# Antibody replacements at the surface of a NUDIX hydrolase

The surface covered by this antibody Fv spans a helix, neighbouring strands and several loops of a NUDIX hydrolase from Actinomycetes. All structures and binding effects described here, however believable, were computed rather than measured.

Target: MASQHRETHGAAGVCLTHPGELVLISHEGDHWGLPAARPEGNEQPEETLVREILEEACALVTGYRLLGFSRSLCIEGHERGLVLVQSYWRAEVMVQPYEPRFEVRHRRLIPADPGSTFPLPRILAI

Starting binder: VH: EVQLQQSGPDLVKPGASVKISCKTSGYNFTLAYIHWVKQSHGKSLEWIGGILALTDEKSYNQKFKDKATMTVDKSSSTGYMELRSLTSEDSAVYYCTRLDPPKGGSPPKMYWGQGTLVTVSS VL: DIQMTQTTSSLSASLGDRVTITCSASQGVSYNLNWYQQKPDGTVKLLIYYISSLESGVPSRFSGSGSGTDYSLTISNLEPEDIATYYCQQLYSYPWTFGGGTKLEIK

Predicted starting complex, target first:
């Protein structure tokens, strides 16, 4: 089969501090992205969101709102044929001092204005 | 609306333990951050620690790490704090608070319990 | 630990006065600064979050300001119900410390 798709769900956060900084994370410091994870157990999407932001970005969520979804198909590897439905959320956050405890090792705060180098419109177009 | 109701006052002997409850009502207890605050008579508020109900992750003020133990019970939407090896210096009012992330991107919501008086006397 | 200092422990003012209560932090707190009101009966409520944002239901005579390490709470027309003790708190770095409080009394 290439004939039957399994679906799994994930959540990703467009994380904004009160002054309007976007919170990005990186494993190695060379590729930056949003905090994102798949659910653990029977988590709802907002629970996955809150957990991942705490764990990957050392930040407390103080508000959240659904922005949309993306849908992608894994075409290689041991997850070939898996469909990921990723929810995207605007998350207001209070950052804490960065103390990485997991495989994500870097955090960066950047201005979230139209001059940002991160392509926010592509993420929100879902 | 979220409401916090703490257990009633306790009069206890030195060396004993006390467990204070903080029953919350309303929505989304699993996303709530519950934290505890001590106020000795005539003194400032002291942050004891906090717990995120979702992950059971705890953070303690070092001053209280060997004194206090925080837990949550998601099924009853209740936070607990146990104080052990009580001395007269533990006599205080203890508050619980709940910090919520409201859905819809509203401003954060914070709620305070009414306080629980603990009196340690011989 | 971040130390929060309210150097004025007690303040007397007349009804209708403009009152300013100050709070300083030993280091930056990244906008994570709250103000609380504790009434004489012990009830505590949030007044201001994020330095200057007014909590829902709090009268507009309350305002917060500040930057860097220096913060202020202002009451712009003191009313009898404002008899209380006021605390700042930083929520940036554990432990989330409070200032020592400023007790406000009406002459």
């Amino acid at each position: 089969m290439a004939s039957q798709h399994r679906e799994t769900h994930g959540a990703a956060g467009v994380c904004l501090t009160h002054p309007g900084e976007l919170v990005l994370i990186s494993h190695e410091g060379d590729h930056w992205g949003l905090p994102a994870a798949r659910p653990e157990g029977n988590e709802q999407p907002e629970e996955t969101l809150v957990r991942e932001i705490l764990e990957e970005a050392c930040a407390l969520v103080t508000g959240y709102r659904l922005l949309g979804f993306s849908r992608s198909l894994c075409i290689e590897g041991h997850e070939r044929g898996l469909v990921l439905v990723q929810s995207y959320w605007r998350a207001e956050v209070m950052v804490q001092p960065y103390e990485p405890r997991f495989e994500v090792r870097h955090r960066r705060l950047i201005p979230a204005d139209p001059g940002s180098t991160f392509p926010l419109p592509r993420i929100l177009a879902i | 609306e979220v409401q916090l109701q703490q257990s009633g006052p306790d009069l206890v002997k030195p060396g004993a333990s006390v467990k204070i409850s903080c029953k919350t009502s309303g929505y989304n207890f699993t996303l709530a951050y519950i934290h505890w605050v001590k106020q000795s008579h005539g003194k400032s508020l002291e942050w004891i620690g906090g717990i995120l109900a979702l992950t059971d992750e705890k953070s303690y003020n070092q001053k209280f790490k060997d004194k206090a133990t925080m837990t949550v019970d998601k099924s009853s939407s209740t936070g607990y704090m146990e104080l052990r090896s009580l001395t007269s210096e533990d006599s205080a009012v203890y508050y619980c608070t709940r910090l919520d992330p409201p859905k819809g991107g509203s401003p954060p919501k914070m709620y305070w319990g009414q306080g629980t008086l603990v009196t340690v006397s011989s | 630990d971040i130390q929060m200092t309210q150097t004025t422990s007690s303040l007397s003012a007349s009804l209708g006065d403009r009152v300013t209560i100050t709070c300083s932090a030993s280091q930056g707190v990244s906008y994570n600064l709250n103000w609380y009101q504790q009434k004489p009966d012990g009830t505590v409520k949030l007044l201001i979050y994020y330095i200057s944002s007014l909590e829902s239901g709090v009268p507009s005579r309350f305002s917060g300001s500040g930057s860097g390490t220096d913060y202020s709470l202002t009451i712009s027309n003191l009313e009898p119900e404002d008899i209380a003790t006021y605390y700042c708190q930083q929520l940036y770095s554990y432990p989330w410390t409070f200032g020592g409080g400023t007790k406000l009394e009406i002459k």

Numbering runs sequentially along each chain. Each design was compared with its parent, the best design up to that point.

## 1. Heavy Asn28Arg + Pro102Ser, light Asn32Tyr

Heavy Asn28 grazed target Tyr64, and heavy Pro102 hydrogen-bonded to it, backbone to backbone. Light Asn32 touched target Met94 and bonded to the Val95 backbone. With these replacements, the binder was predicted to grip better, and it became the parent.

Heavy Arg28 hydrogen-bonded to target Tyr64. Heavy Ser102 added a backbone bond to target Thr62, plausibly because serine has the amide hydrogen that proline lacks. Light Tyr32 kept target Met94 and bonded to the Val93 backbone instead. Any of these could have helped.

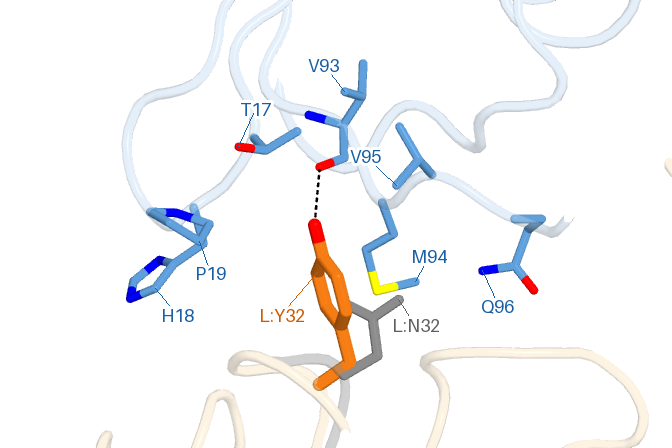
Light Asn32Tyr, old side chain gray and new orange, near target His18, Val93, Met94 and Val95 in blue. The close-ups each come from a single predicted structure, whose polar contacts are dashed; some don't hold up in repeat predictions, and the text doesn't count them.

## 2. Heavy Tyr33Leu + Thr55Val, light Tyr94Val

Heavy Tyr33 rested on target Leu60, heavy Thr55 on target Arg51, and light Tyr94 on target Gln96. Against the parent, these replacements lowered predicted affinity.

Heavy Val55 kept its contact, but heavy Leu33 and light Val94 hardly reached their partners. Losing the broad aromatic rings probably loosened the packing.

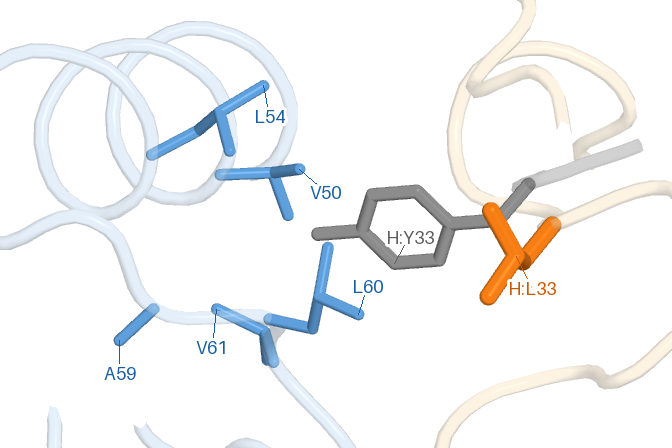
Heavy Tyr33Leu near target Val50, Leu54 and Leu60.

## 3. Heavy Leu31Tyr + Leu54Ile + Gly104His

Heavy Leu31 nestled against target Glu46, Glu47, Val50 and Tyr64. Heavy Leu54 touched target Glu47 and Arg51, and heavy Gly104 made a backbone bond with target Tyr64. In modelled binding, this design was far inferior to the parent.

Heavy Tyr31 lost target Glu46 and Val50, heavy Ile54 traded target Arg51 for Glu43, and heavy His104 kept the backbone bond. The ring at heavy 31 may have fitted the helix poorly.

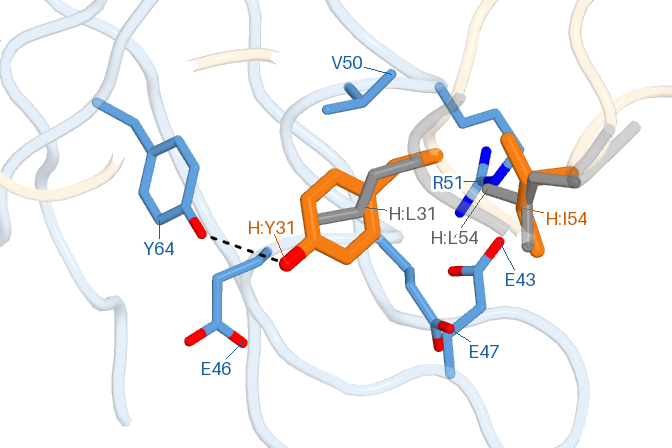
Heavy Leu31Tyr + Leu54Ile near target Glu43, Glu46, Glu47 and Val50.

## 4. Heavy Pro107Val, light Tyr92Asn

Heavy Pro107 only brushed target Thr62, as light Tyr92 did target Val95, Gln96 and Pro97. Following these replacements, the complex showed improved predicted binding, and both were carried forward.

Neither new side chain made firm contact. However, heavy Ser106 gained a backbone bond to target Thr62 and packing on Glu92, while light Tyr32 bonded to the target His18 backbone. The benefit may have come indirectly, through loop shape.

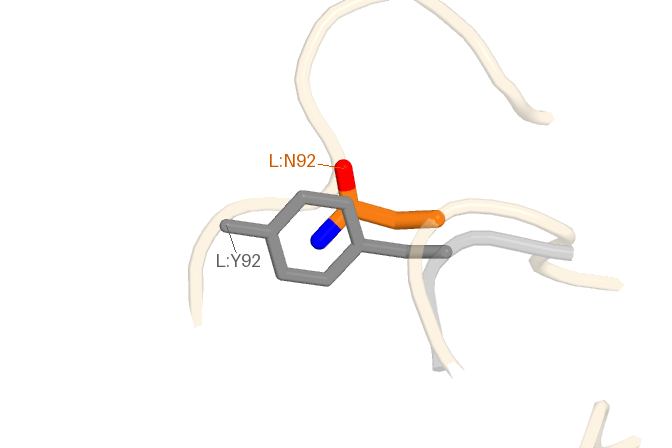
Light Tyr92Asn, with no target residue near enough to draw.

## 5. Heavy Ser102Asp + Ser106Gly + Pro108Ile

Heavy Ser102 paired with the backbone of target Thr62 and Tyr64. Heavy Ser106 contacted target Thr62 and Glu92, and heavy Pro108 lay on that threonine. With these replacements, the binder was expected to hold the target better, and it became the parent.

Heavy Asp102 and Ile108 preserved the old contacts, while heavy Gly106 bonded through its backbone to target Glu92. Elsewhere, heavy Tyr33 reached target Val50, heavy Lys58 bonded to target Arg101, and light Tyr50 to target Thr62. A more flexible loop perhaps let both chains settle.

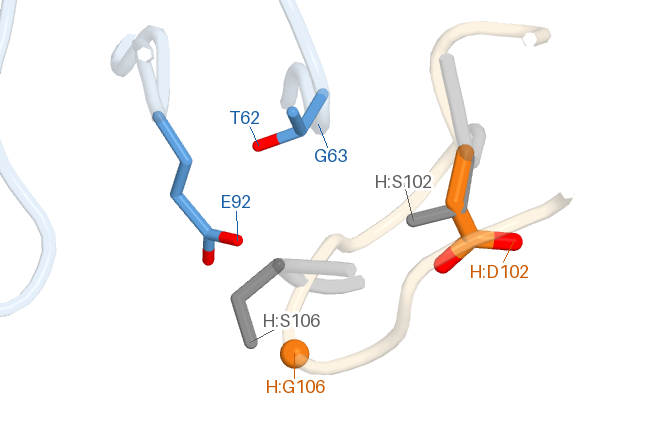
Heavy Ser102Asp + Ser106Gly near target Thr62, Gly63 and Glu92.

## 6. Heavy Leu54Tyr + Gly104Ala, light Tyr94Met

Heavy Leu54 touched target Glu47, and heavy Gly104 bonded to the target Tyr64 backbone. Light Tyr94 packed against target Gln96 and bonded to it through the backbone. Relative to the parent, computed affinity fell.

Heavy Tyr54 added a hydrogen bond to target Glu43, and light Met94 kept both interactions. But heavy Ala104 had no stable contact, and heavy Tyr33 lost target Val50 and its bond to the Val61 backbone. These losses likely outweighed the gain.

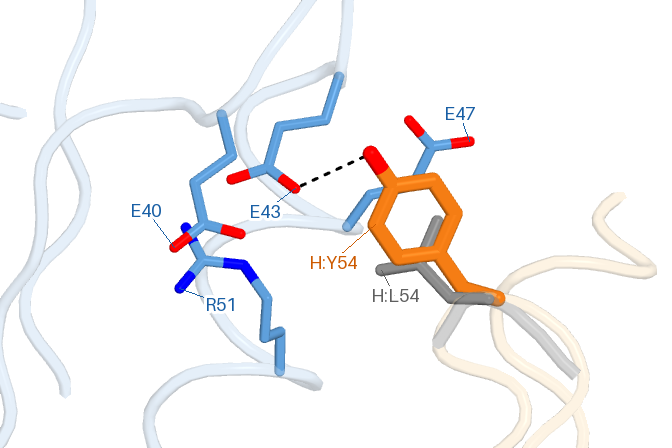
Heavy Leu54Tyr near target Glu43, Glu47 and Arg51.

## 7. Heavy Leu54Ile + Asp102Asn, light Tyr94Glu

Heavy Leu54 lay on target Glu47, heavy Asp102 paired with the target strand, and light Tyr94 held target Gln96. In predicted binding, the design was inferior to the parent.

Heavy Ile54 added target Glu43 and Arg51, and heavy Asn102 kept the pairing. Light Glu94 scarcely met target Gln96, and heavy Tyr33 again lost target Val50 and Val61, either of which could explain the decline.

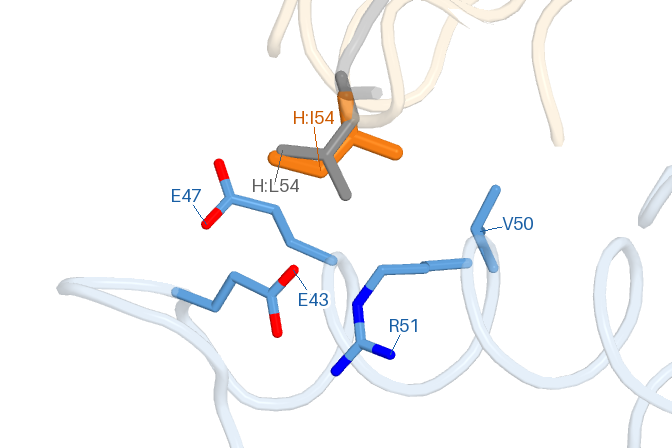
Heavy Leu54Ile near target Glu43, Glu47 and Arg51.

## 8. Heavy Arg28Phe + Leu52Lys, light Tyr50Phe

In the parent, heavy Arg28 formed a salt bridge with target Glu46, and heavy Leu52 covered target Val50 and Leu54. Light Tyr50 touched target His18 and hydrogen-bonded to Thr62. Following these replacements, modelled binding was impaired.

Heavy Phe28 packed on target Gln44, Glu46 and Glu47 but offered no charge. Heavy Lys52 lost target Val50, and light Phe50 gained target Met94 but lacked the hydroxyl for Thr62. New packing apparently did not compensate.

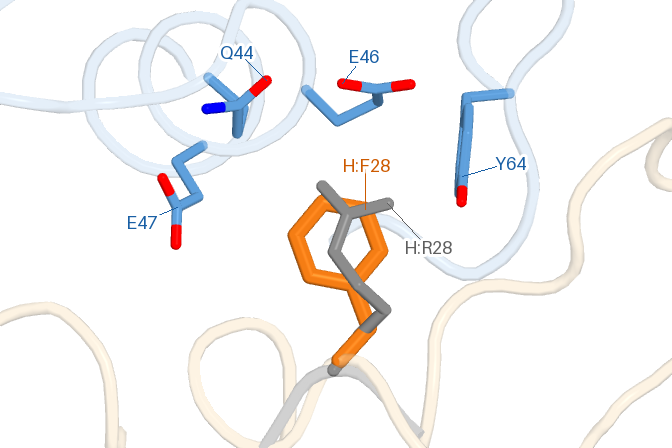
Heavy Arg28Phe near target Gln44, Glu46 and Glu47.

## 9. Heavy Leu54Ser, light Tyr31Glu

Heavy Leu54 touched target Glu47, and light Tyr31 lay over target His18 and Pro19. With these replacements, the predicted grip was about the same, and the parent was retained.

Heavy Ser54 made no lasting contact, while light Glu31 kept both partners and hydrogen-bonded to target His18. Heavy Arg28 exchanged its salt bridge for a bond to target Tyr64. Gains and losses may have cancelled.

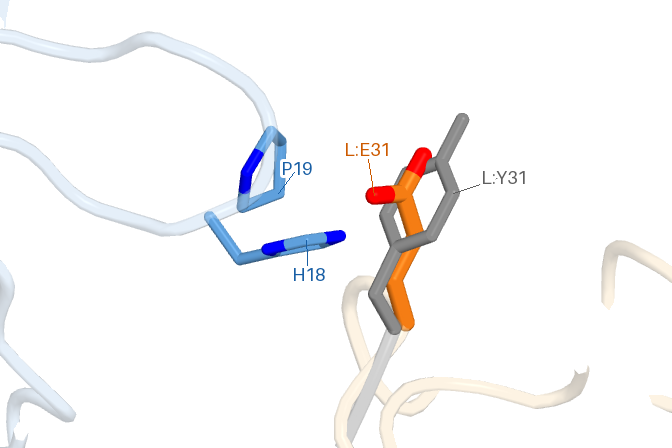
Light Tyr31Glu beside target His18 and Pro19.

## 10. Heavy Glu57Met, light Tyr94Gln

Heavy Glu57 sat against the like charge of target Glu55, and light Tyr94 packed on target Gln96. With the parent as baseline, expected affinity dropped.

Heavy Met57 removed the charge conflict and touched target Leu54, Glu55 and Arg101. Light Gln94 bonded to target Gln96 without packing on it, and heavy Tyr33 lost target Val50 and Val61. Relieving the repulsion was seemingly not enough.

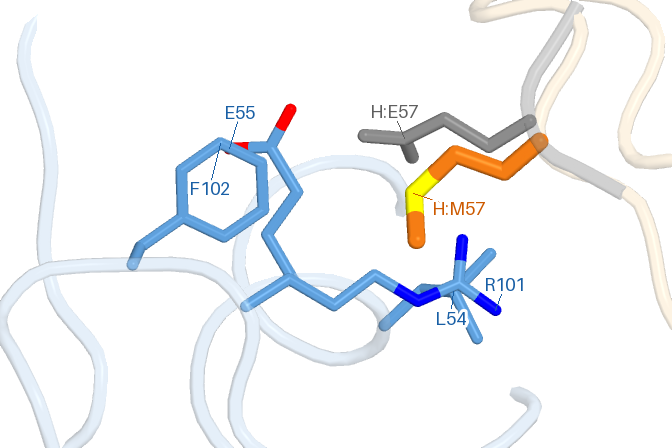
Heavy Glu57Met near target Leu54, Glu55 and Arg101.

## 11. Heavy Leu52Phe, light Tyr94Phe

Heavy Leu52 covered target Val50 and Leu54, while light Tyr94 held target Gln96. In computed binding, these replacements left the binder below the parent.

Heavy Phe52 traded target Val50 for Leu60, and heavy Tyr33 lost target Val50, Leu60 and Val61, suggesting that the new ring crowded it out. Light Phe94 kept its packing but lost the backbone bond.

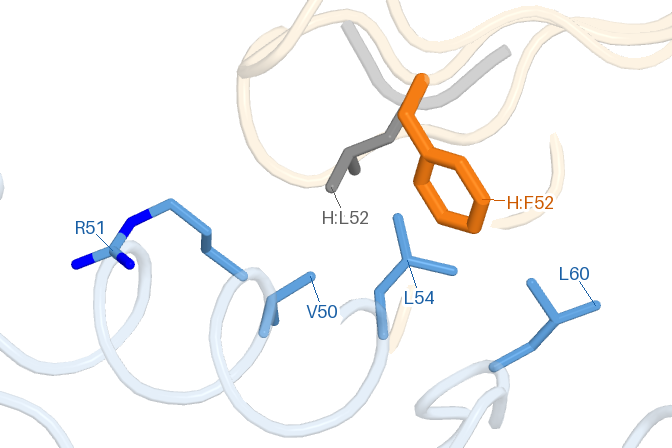
Heavy Leu52Phe near target Val50, Leu54 and Leu60.

## 12. Heavy Lys103Arg, light Leu91Phe

Heavy Lys103 lay on target Tyr64. Light Leu91 packed on target Met94 and bonded through its backbone to Gln96. Following these replacements, the complex showed weaker predicted binding.

Both new side chains kept their packing, but light Phe91 lost the backbone bond, and light Tyr50 lost its bond to target Thr62. The added bulk possibly shifted the light chain.

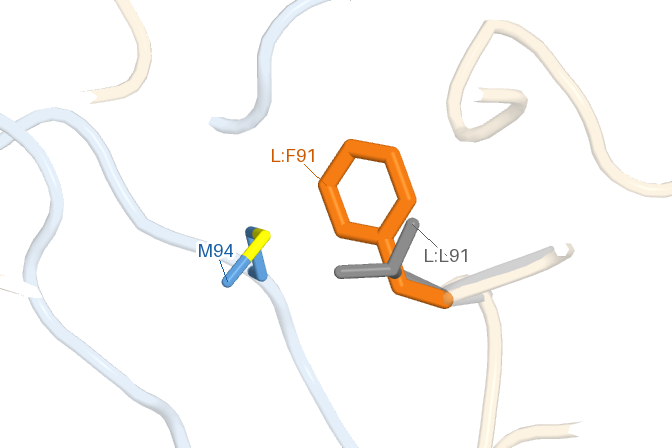
Light Leu91Phe beside target Met94.

## 13. Heavy Arg28Lys + Thr30Arg + Leu31Val

Heavy Arg28 bridged to target Glu46, heavy Thr30 hydrogen-bonded to target Glu47, and heavy Leu31 touched both glutamates and target Val50. With these replacements, the modelled grip was worse.

Heavy Lys28 and Val31 kept their partners, and heavy Arg30 formed a salt bridge with target Glu47. These contacts do not explain the result, although farther away heavy Tyr33 lost target Val50 and heavy Lys103 lost target Tyr64.

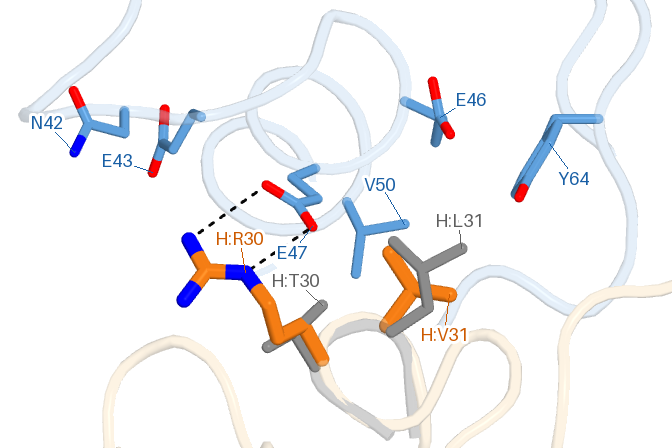
Heavy Leu31Val + Thr30Arg near target Glu46, Glu47 and Val50.

## 14. Heavy Arg28His, light Asn92Gln + Tyr94His

Heavy Arg28 paired with target Glu46, light Asn92 skimmed target Val95 and Gln96, and light Tyr94 held that glutamine. Against the parent, these replacements reduced predicted affinity.

Heavy His28 only grazed target Tyr64, light Gln92 remained peripheral, and light His94 largely let go of target Gln96. The lost salt bridge and packing may both have contributed.

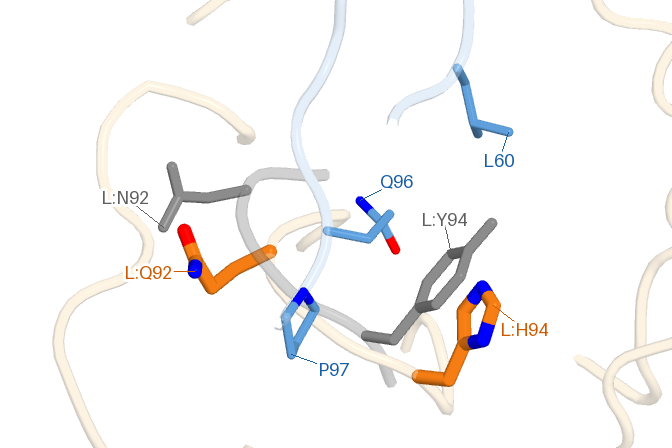
Light Tyr94His + Asn92Gln near target Leu60, Gln96 and Pro97.

## The resulting binder and what the target wants

Design 5 was the best overall, with a confidently modelled interface and far better predicted binding than the start. It carried heavy Asn28Arg + Pro102Asp + Ser106Gly + Pro107Val + Pro108Ile and light Asn32Tyr + Tyr92Asn.

Final binder: VH: EVQLQQSGPDLVKPGASVKISCKTSGYRFTLAYIHWVKQSHGKSLEWIGGILALTDEKSYNQKFKDKATMTVDKSSSTGYMELRSLTSEDSAVYYCTRLDPDKGGGVIKMYWGQGTLVTVSS VL: DIQMTQTTSSLSASLGDRVTITCSASQGVSYYLNWYQQKPDGTVKLLIYYISSLESGVPSRFSGSGSGTDYSLTISNLEPEDIATYYCQQLNSYPWTFGGGTKLEIK

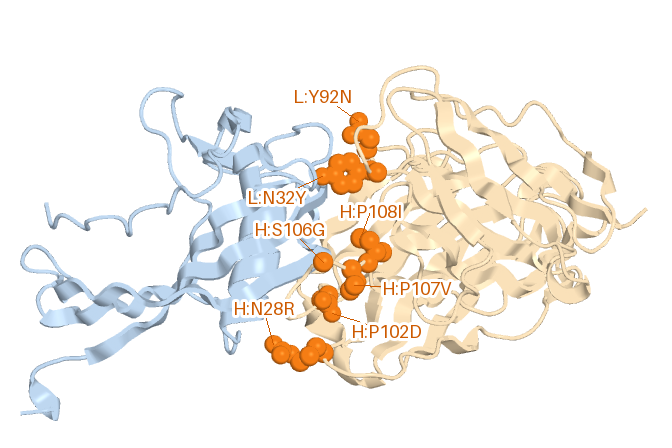
The final complex, target pale blue and binder pale orange, with side chains that differ from the start as orange spheres.

Replacements always came in groups, so individual preferences remain inferences. Along the target helix, the predictions favored arginine at heavy 28 near the glutamates, threonine at heavy 30, and leucines at heavy 31 and 52 around target Val50. They also favored heavy Tyr33 spanning target Val50, Leu60 and Val61, a reach that most weaker designs had shortened.

At target Thr62 and Tyr64, they favored backbone pairing from heavy 102 and 104, with glycines at heavy 104 and 106 and the prolines at heavy 102, 107 and 108 replaced. In the light chain, they favored Tyr32 and Tyr50 around target His18, with Leu91, Tyr94 and the untested Trp96 around target Gln96.

The predictions argued against rings at heavy 31, heavy 52 and light 91, and against replacing light Tyr94. Extra contacts at heavy 30, 54 or 57 never accompanied a predicted gain, so preserving the central packing and hydrogen bonds came first.